The starting design is a 67-residue minibinder set against the DNA repair protein RadC from Eubacteriales, or possibly one domain of it. Every structure and binding change here is a computational prediction, not an observation.

Target: MSKQEEVIQLMKNPVPKKRVGIIKTQIIKEGSLLYEVRRFKTPGEAAGLVKGLFEYADREMMVVVSLDAKNTPLAVEIVSVGTVNSCLVQIREIFKHAILDNAVNIICFHNHPSGIPEPSQEDLDVTKRLEEAGRLLGIGLLDHIILGEDGQYVSLQEEKRIKNGYIDLQMKEDFQL

Starting design: MRPFSPLPGASPDENAARFGRWARRVIRAARRELSPELADEVIEALLEYAEHEGFERVAAAIRRVLQ

Predicted starting complex, target first:
Amino acid sequence: MSKQEEVIQLMKNPVPKKRVGIIKTQIIKEGSLLYEVRRFKTPGEAAGLVKGLFEYADREMMVVVSLDAKNTPLAVEIVSVGTVNSCLVQIREIFKHAILDNAVNIICFHNHPSGIPEPSQEDLDVTKRLEEAGRLLGIGLLDHIILGEDGQYVSLQEEKRIKNGYIDLQMKEDFQL
Amino acid sequence: MRPFSPLPGASPDENAARFGRWARRVIRAARRELSPELADEVIEALLEYAEHEGFERVAAAIRRVLQ
Repeated sequence: MSKQEEVIQLMKNPVPKKRVGIIKTQIIKEGSLLYEVRRFKTPGEAAGLVKGLFEYADREMMVVVSLDAKNTPLAVEIVSVGTVNSCLVQIREIFKHAILDNAVNIICFHNHPSGIPEPSQEDLDVTKRLEEAGRLLGIGLLDHIILGEDGQYVSLQEEKRIKNGYIDLQMKEDFQL
Repeated sequence: MRPFSPLPGASPDENAARFGRWARRVIRAARRELSPELADEVIEALLEYAEHEGFERVAAAIRRVLQ
């Protein structure tokens, strides 16, 4: 059984890891992901947390990671399964769970089953709506990362489509302590 | 705006009042600054949080805002 084999492998891992819960509805923990014990500093590190959730996806799926003030993951939520477009993505669903997690920032991920991670206009429109709502709720959109084939991704923060820069916020916060 | 965070050790009634005050500020800003559709989505997220936490008076107030 592949899940038992994964647990056995993780038990043998010499590097300690923190856990973050995978939630779906009503903040009921569905499972957990292991990750390295440190803050996210790059889009690649953030993509690494969730890439396993997308590995067997045969359709578009959206995942949201809620973060505390130090950009440590609080929860990983699978928000939607199916075609991701502006009319199917509910801002209410994304922020409902982020508020429940006491998040300060979120990172959104979704995949393109085509394997090509270039953003569509709908992806850009959703990103703008997430930024606007997040500003008022105090839960900033740190990045929106689109996953493609073979570890490829596009970070809309790196593409300068998102005004916040979580890499810069992390460095400023660490420095100001 | 700052995000809402429950105060550790506070009673549910204290956190309901804190959430209600914060939510009122968010609702006013959303109605002023966002499209009506996006404002309603933000307000609905606030309602679902209040319902989840059992903040019944706050939830009732938010429902009236959405009608």

The binder's second helix runs along target residues I91, R92, F95, K96, I99 and L100. Its first helix and the following loop cover target R135, L136 and L137, while its N-terminal loop rests near G138. Each mutant is compared with the reference, the best design so far, initially this one.

## Mutant 1: position 5

After a swap of S to T at position 5, predicted affinity is about the same as the reference's. Both side chains only graze target N102, so the extra methyl group seems to have little to do in this loop. Binder E41 loses its hydrogen bond to the backbone of target I91, at no evident cost. We keep S5.

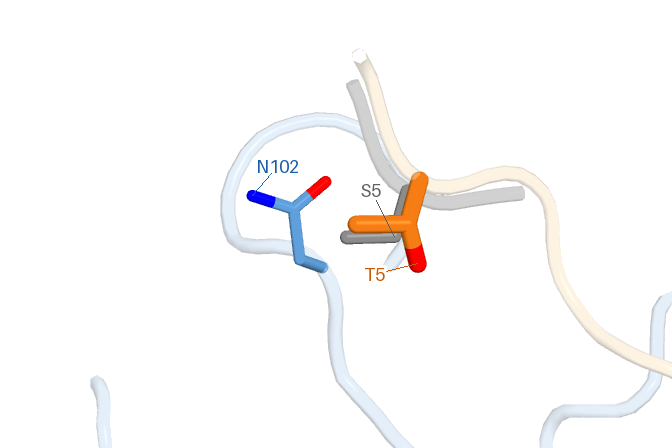
S to T at position 5 near target N102, with the old side chain gray, the new one orange and target residues blue. In every panel, a dashed line is a polar contact in that particular model; the description keeps to bonds found in a majority of the models.

## Mutant 2: position 38

The mutant with L to N at position 38 is predicted to bind far less readily than the reference. In the second helix, L38 lies against target I91, R129 and E132; asparagine reaches only R129. Leucine can nestle against the carbon stems of charged residues, and a small polar amide probably covers them poorly. A new salt bridge from binder E41 to target R92 does not compensate. L38 stays.

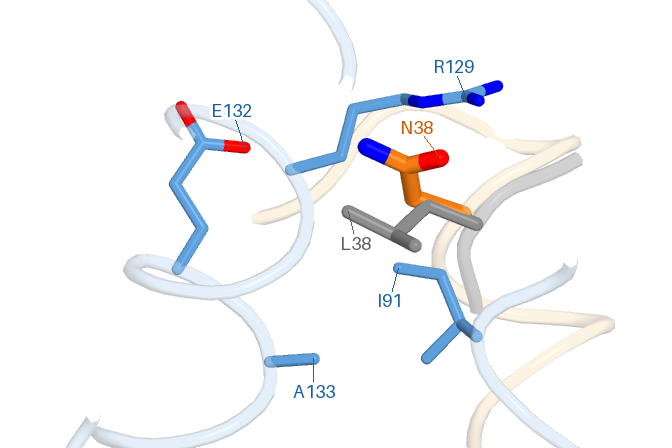
L to N at position 38, with target I91, R129, E132 and A133.

## Mutant 3: position 34

For L to K at position 34, the predicted effect on binding is strongly unfavorable. From the loop between the first two helices, L34 touches target E132 and L136. Lysine might seem a natural partner for E132, but the mutant has no reliable modelled placement. Losing hydrophobic cover over L136 is a plausible cause. We retain leucine.

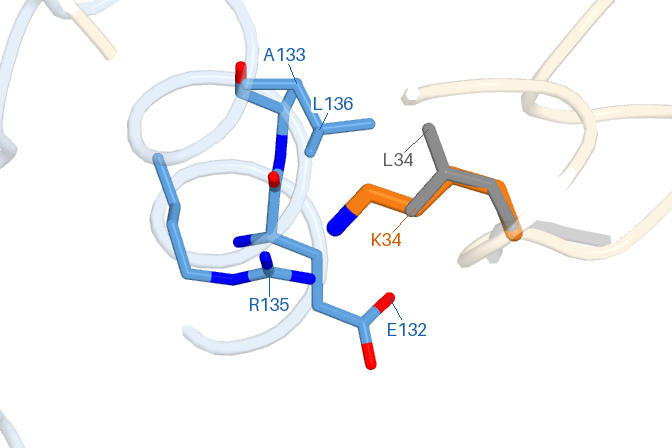
L to K at position 34, overlaid on the earlier pose beside target E132, R135 and L136.

## Mutant 4: positions 41 and 52

Introduce E to Q at position 41 together with H to E at position 52, and predicted binding declines sharply. Both lie in the second helix. E41 contacts target I91, hydrogen-bonds to its backbone and forms a salt bridge with R129, while H52 rests on target L100. The mutant's position on the target is uncertain, and a paired change cannot tell us which swap is responsible. Neither is kept.

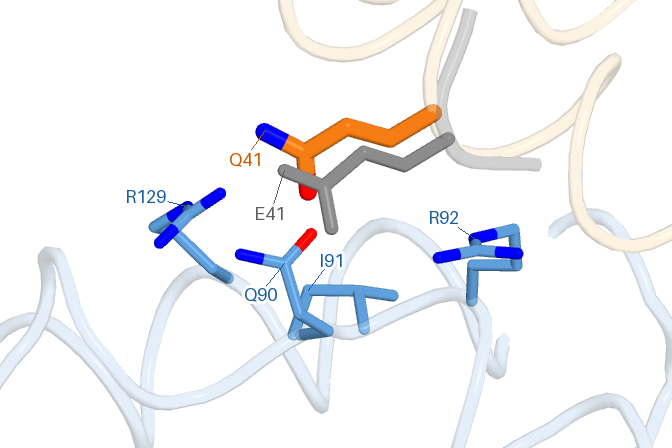
E to Q at position 41, overlaid on the earlier pose beside target I91, R92 and R129.

## Mutant 5: position 41

If we swap E to F at position 41, the reference is expected to remain the better binder. The ring touches target L88 and R92, and binder E37 also meets L88, but the contacts with I91 and the salt bridge to R129 disappear. Phenylalanine has no polar group to offer the target's backbone, which may outweigh the new packing. The reference is unchanged.

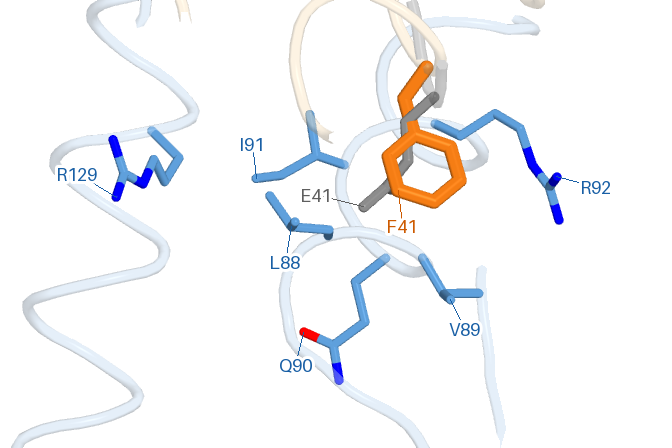
E to F at position 41, with target L88, I91, R92 and R129.

## Mutant 6: position 46

Predicted affinity drops steeply after L to Y at position 46. This second-helix leucine only brushes target I99 and L137, yet the tyrosine mutant cannot be placed with confidence. Such light contacts do not explain the loss; perhaps the larger ring disturbs the binder's own packing. L46 remains.

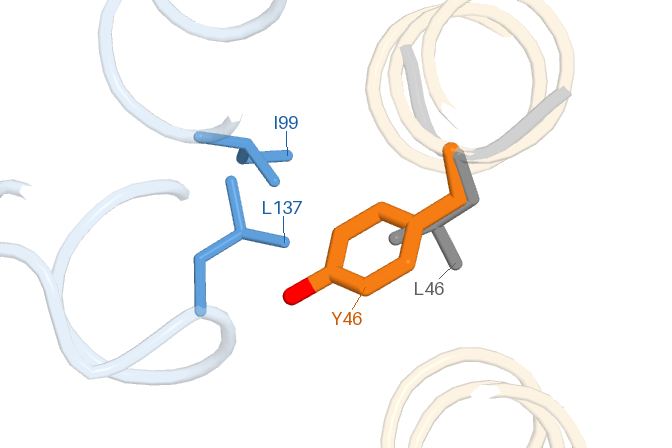
L to Y at position 46, overlaid on the earlier pose near target I99 and L137.

## Mutant 7: position 22

With W to I at position 22, the binder is predicted to associate much less readily. W22 extends from the first helix onto target L137, and the mutant has no dependable pose. Isoleucine is also hydrophobic, so the size and shape of the indole probably matter, either for reaching L137 or for supporting the fold. We keep tryptophan.

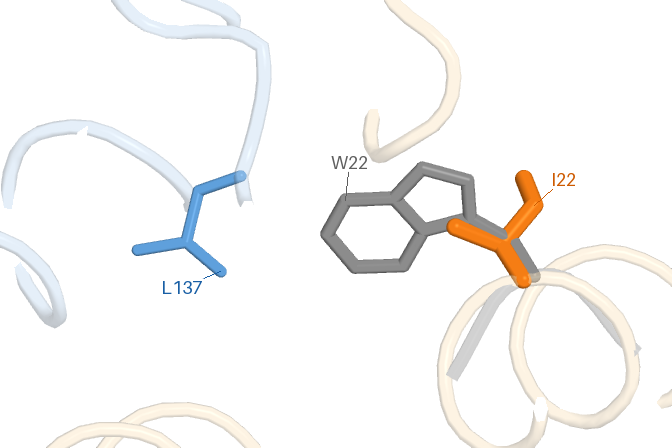
W to I at position 22, overlaid on the earlier pose beside target L137.

## Mutant 8: positions 44 and 49

The prediction for E to L at position 44 with Y to M at position 49 is unfavorable. Along the second helix, L44 still touches target R92 but cannot form glutamate's salt bridge, although binder E41 picks one up with that arginine. M49 keeps target I99 but loses L100, which the broader tyrosine also covered. Either loss could contribute, and both swaps are dropped.

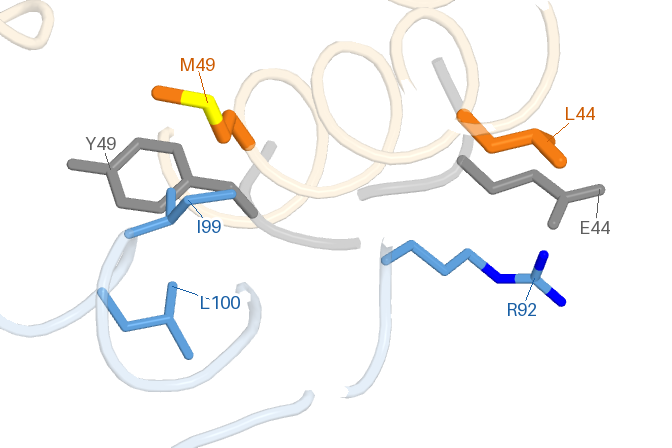
E to L at position 44 and Y to M at position 49, with target R92, I99 and L100.

## Mutant 9: positions 44 and 52

Combine E to R at position 44 with H to E at position 52, and the result is a large predicted decline. No trustworthy pose emerges. Arginine would put a positive charge where E44 paired with target R92, and glutamate would put a negative one where H52 met hydrophobic L100. Both look awkward, but neither is tested alone. We carry neither forward.

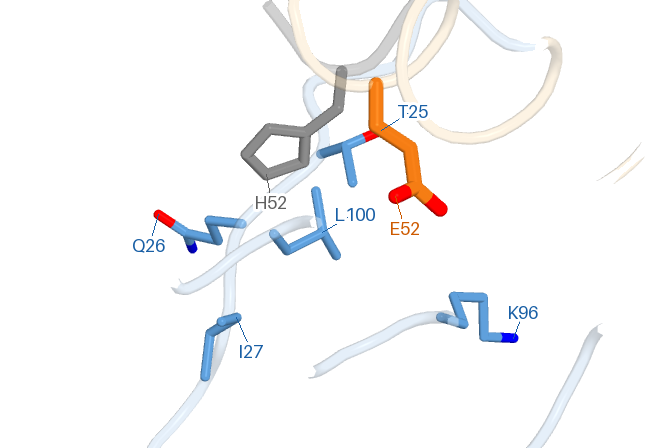
H to E at position 52, with target T25, I27, K96 and L100.

## Mutant 10: positions 3 and 48

If P to R at position 3 and E to D at position 48 go ahead, the reference is predicted to be far outperformed. In the N-terminal loop, proline touched only target G138. Arginine keeps that contact, reaches V104 and hydrogen-bonds to N102, and binder S5 now bonds to N102 as well.

In the second helix, the shorter D48 keeps the salt bridge to target R92 and still touches K96, though without pairing with its charge. It also avoids the close approach E48 made to the like-charged target E93. Better loop anchoring and less repulsion could both help, and we cannot divide the credit. This mutant becomes the reference.

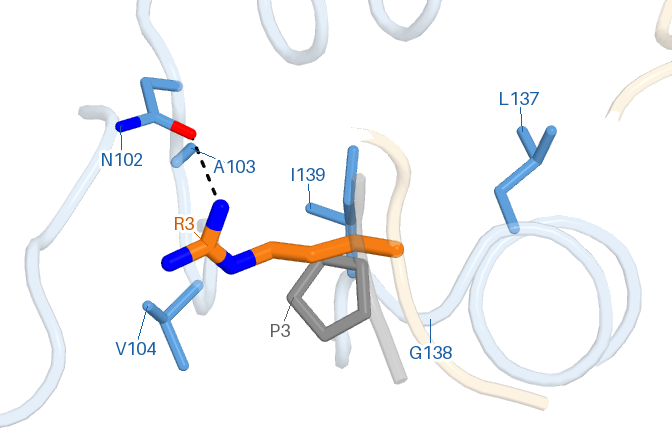
P to R at position 3, with target N102, V104 and G138.

## Mutant 11: position 33

Following E to F at position 33, predicted affinity falls far below the new reference's. E33, in the first helix, forms a salt bridge with target R135. Phenylalanine cannot replace that pairing, which may be why the model finds no convincing placement despite the nearby hydrophobic L136. E33 stays.

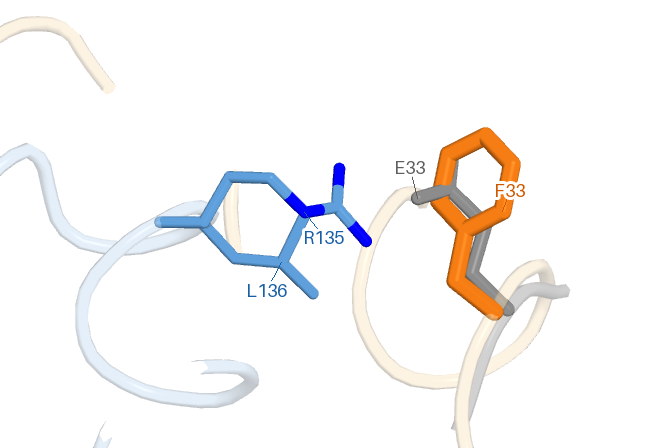
E to F at position 33, overlaid on the earlier pose beside target R135 and L136.

## Mutant 12: position 52

The mutant carrying H to L at position 52 is expected to bind less readily than the reference. In the current reference, H52 both rests on target L100 and hydrogen-bonds to the backbone of T25. Leucine touches L100 and K96 but cannot make that bond. Histidine seems to suit this site by combining a flat packing surface with polar nitrogens, and we retain it.

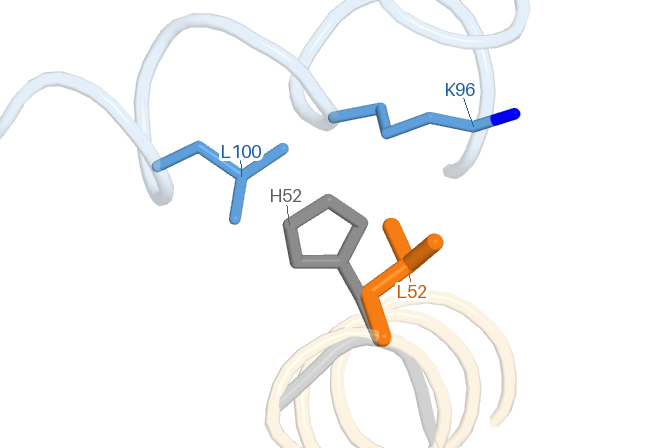
H to L at position 52 beside target K96 and L100, with the earlier binder overlaid on the new pose.

## Mutant 13: position 3

For R to E at position 3, the computed verdict is strongly unfavorable. Arginine's contacts with target N102, V104 and G138 give way to an uncertain pose. Glutamate is shorter, oppositely charged and unable to donate side-chain hydrogen bonds, so it plausibly fits this patch poorly. This supports keeping R3, without showing how much of the earlier gain it supplied.

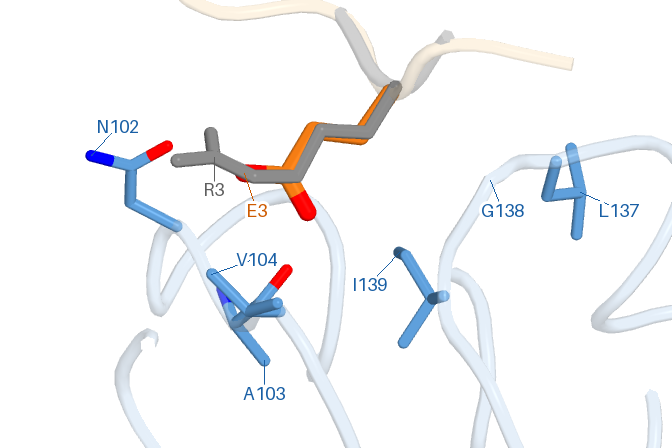
R to E at position 3, overlaid on the earlier pose beside target N102, V104 and G138.

## Mutant 14: position 41

Introduce E to Q at position 41 by itself, and predicted binding improves. In the reference, E41 touches target I91 and hydrogen-bonds to the backbone of R92, but no longer pairs with R129. Glutamine preserves these contacts and adds a bond to the backbone of I91. Its amide can both donate and accept, which probably suits exposed backbone better than a carboxylate or a phenyl ring does.

This casts suspicion on H to E at position 52 in mutant 4, although the background differed there. The Q41 mutant becomes the reference.

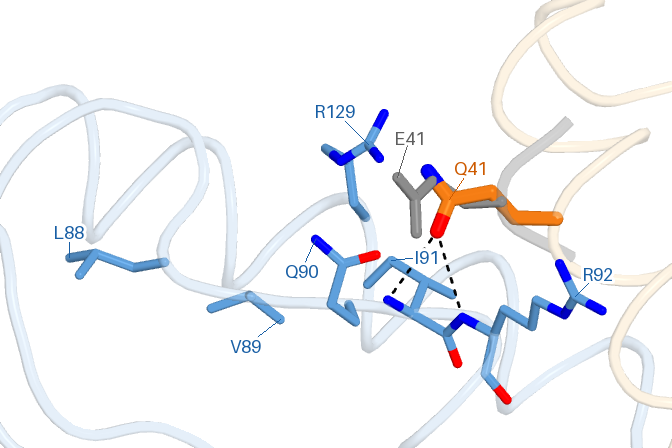
E to Q at position 41, with target Q90, I91, R92 and R129.

## Mutant 15: position 48

If we swap D to Y at position 48, the reference is predicted to be roughly matched. Tyrosine gives up the salt bridge to target R92, keeps K96 and reaches L100. Elsewhere, binder L38 loses touch with target E132, and binder A45 with R92. The new packing may offset these losses. D48 stays.

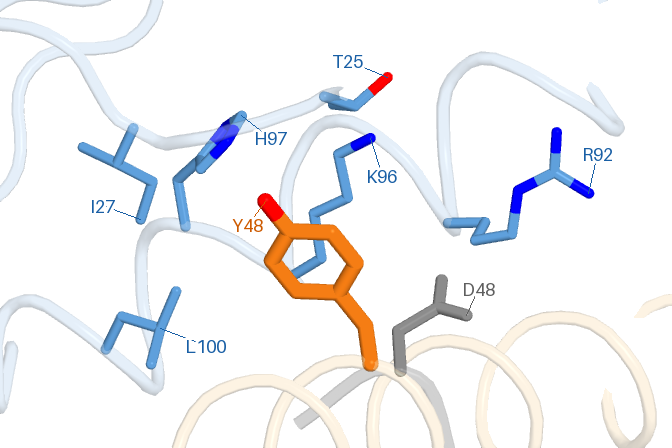
D to Y at position 48, with target R92, K96 and L100.

## What the target asks of a binder

The best design carries P to R at position 3, E to Q at position 41 and E to D at position 48. It has a confidently modelled interface and is predicted to bind far better than the start.

Final design: MRRFSPLPGASPDENAARFGRWARRVIRAARRELSPELADQVIEALLDYAEHEGFERVAAAIRRVLQ

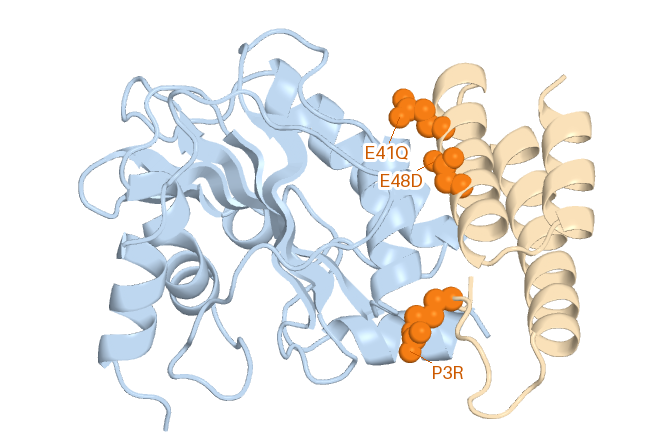
The final complex, with the target pale blue, the binder pale orange and the changed side chains as orange spheres.

The predictions favor a hydrophobic center: binder W22 on target L137, L34 on L136, and L38 against I91, R129 and E132. Binder A29, V42, A45 and Y49 extend this surface, though none is tested alone.

Around it, they favor specific polar partners: binder R3 by target N102, E33 opposite R135, Q41 at the backbone of I91 and R92, and H52 beside L100. An acid at position 44 facing target R92 looks useful, on evidence from paired swaps only. Position 5 accepts serine or threonine, and position 48 accepts aspartate or tyrosine.

The predictions argue against polar replacements for L34 and L38, a smaller residue at position 22, a bulky ring at 46, an acid at 3 and possibly at 52, and purely hydrophobic side chains at 33, 41 and 52.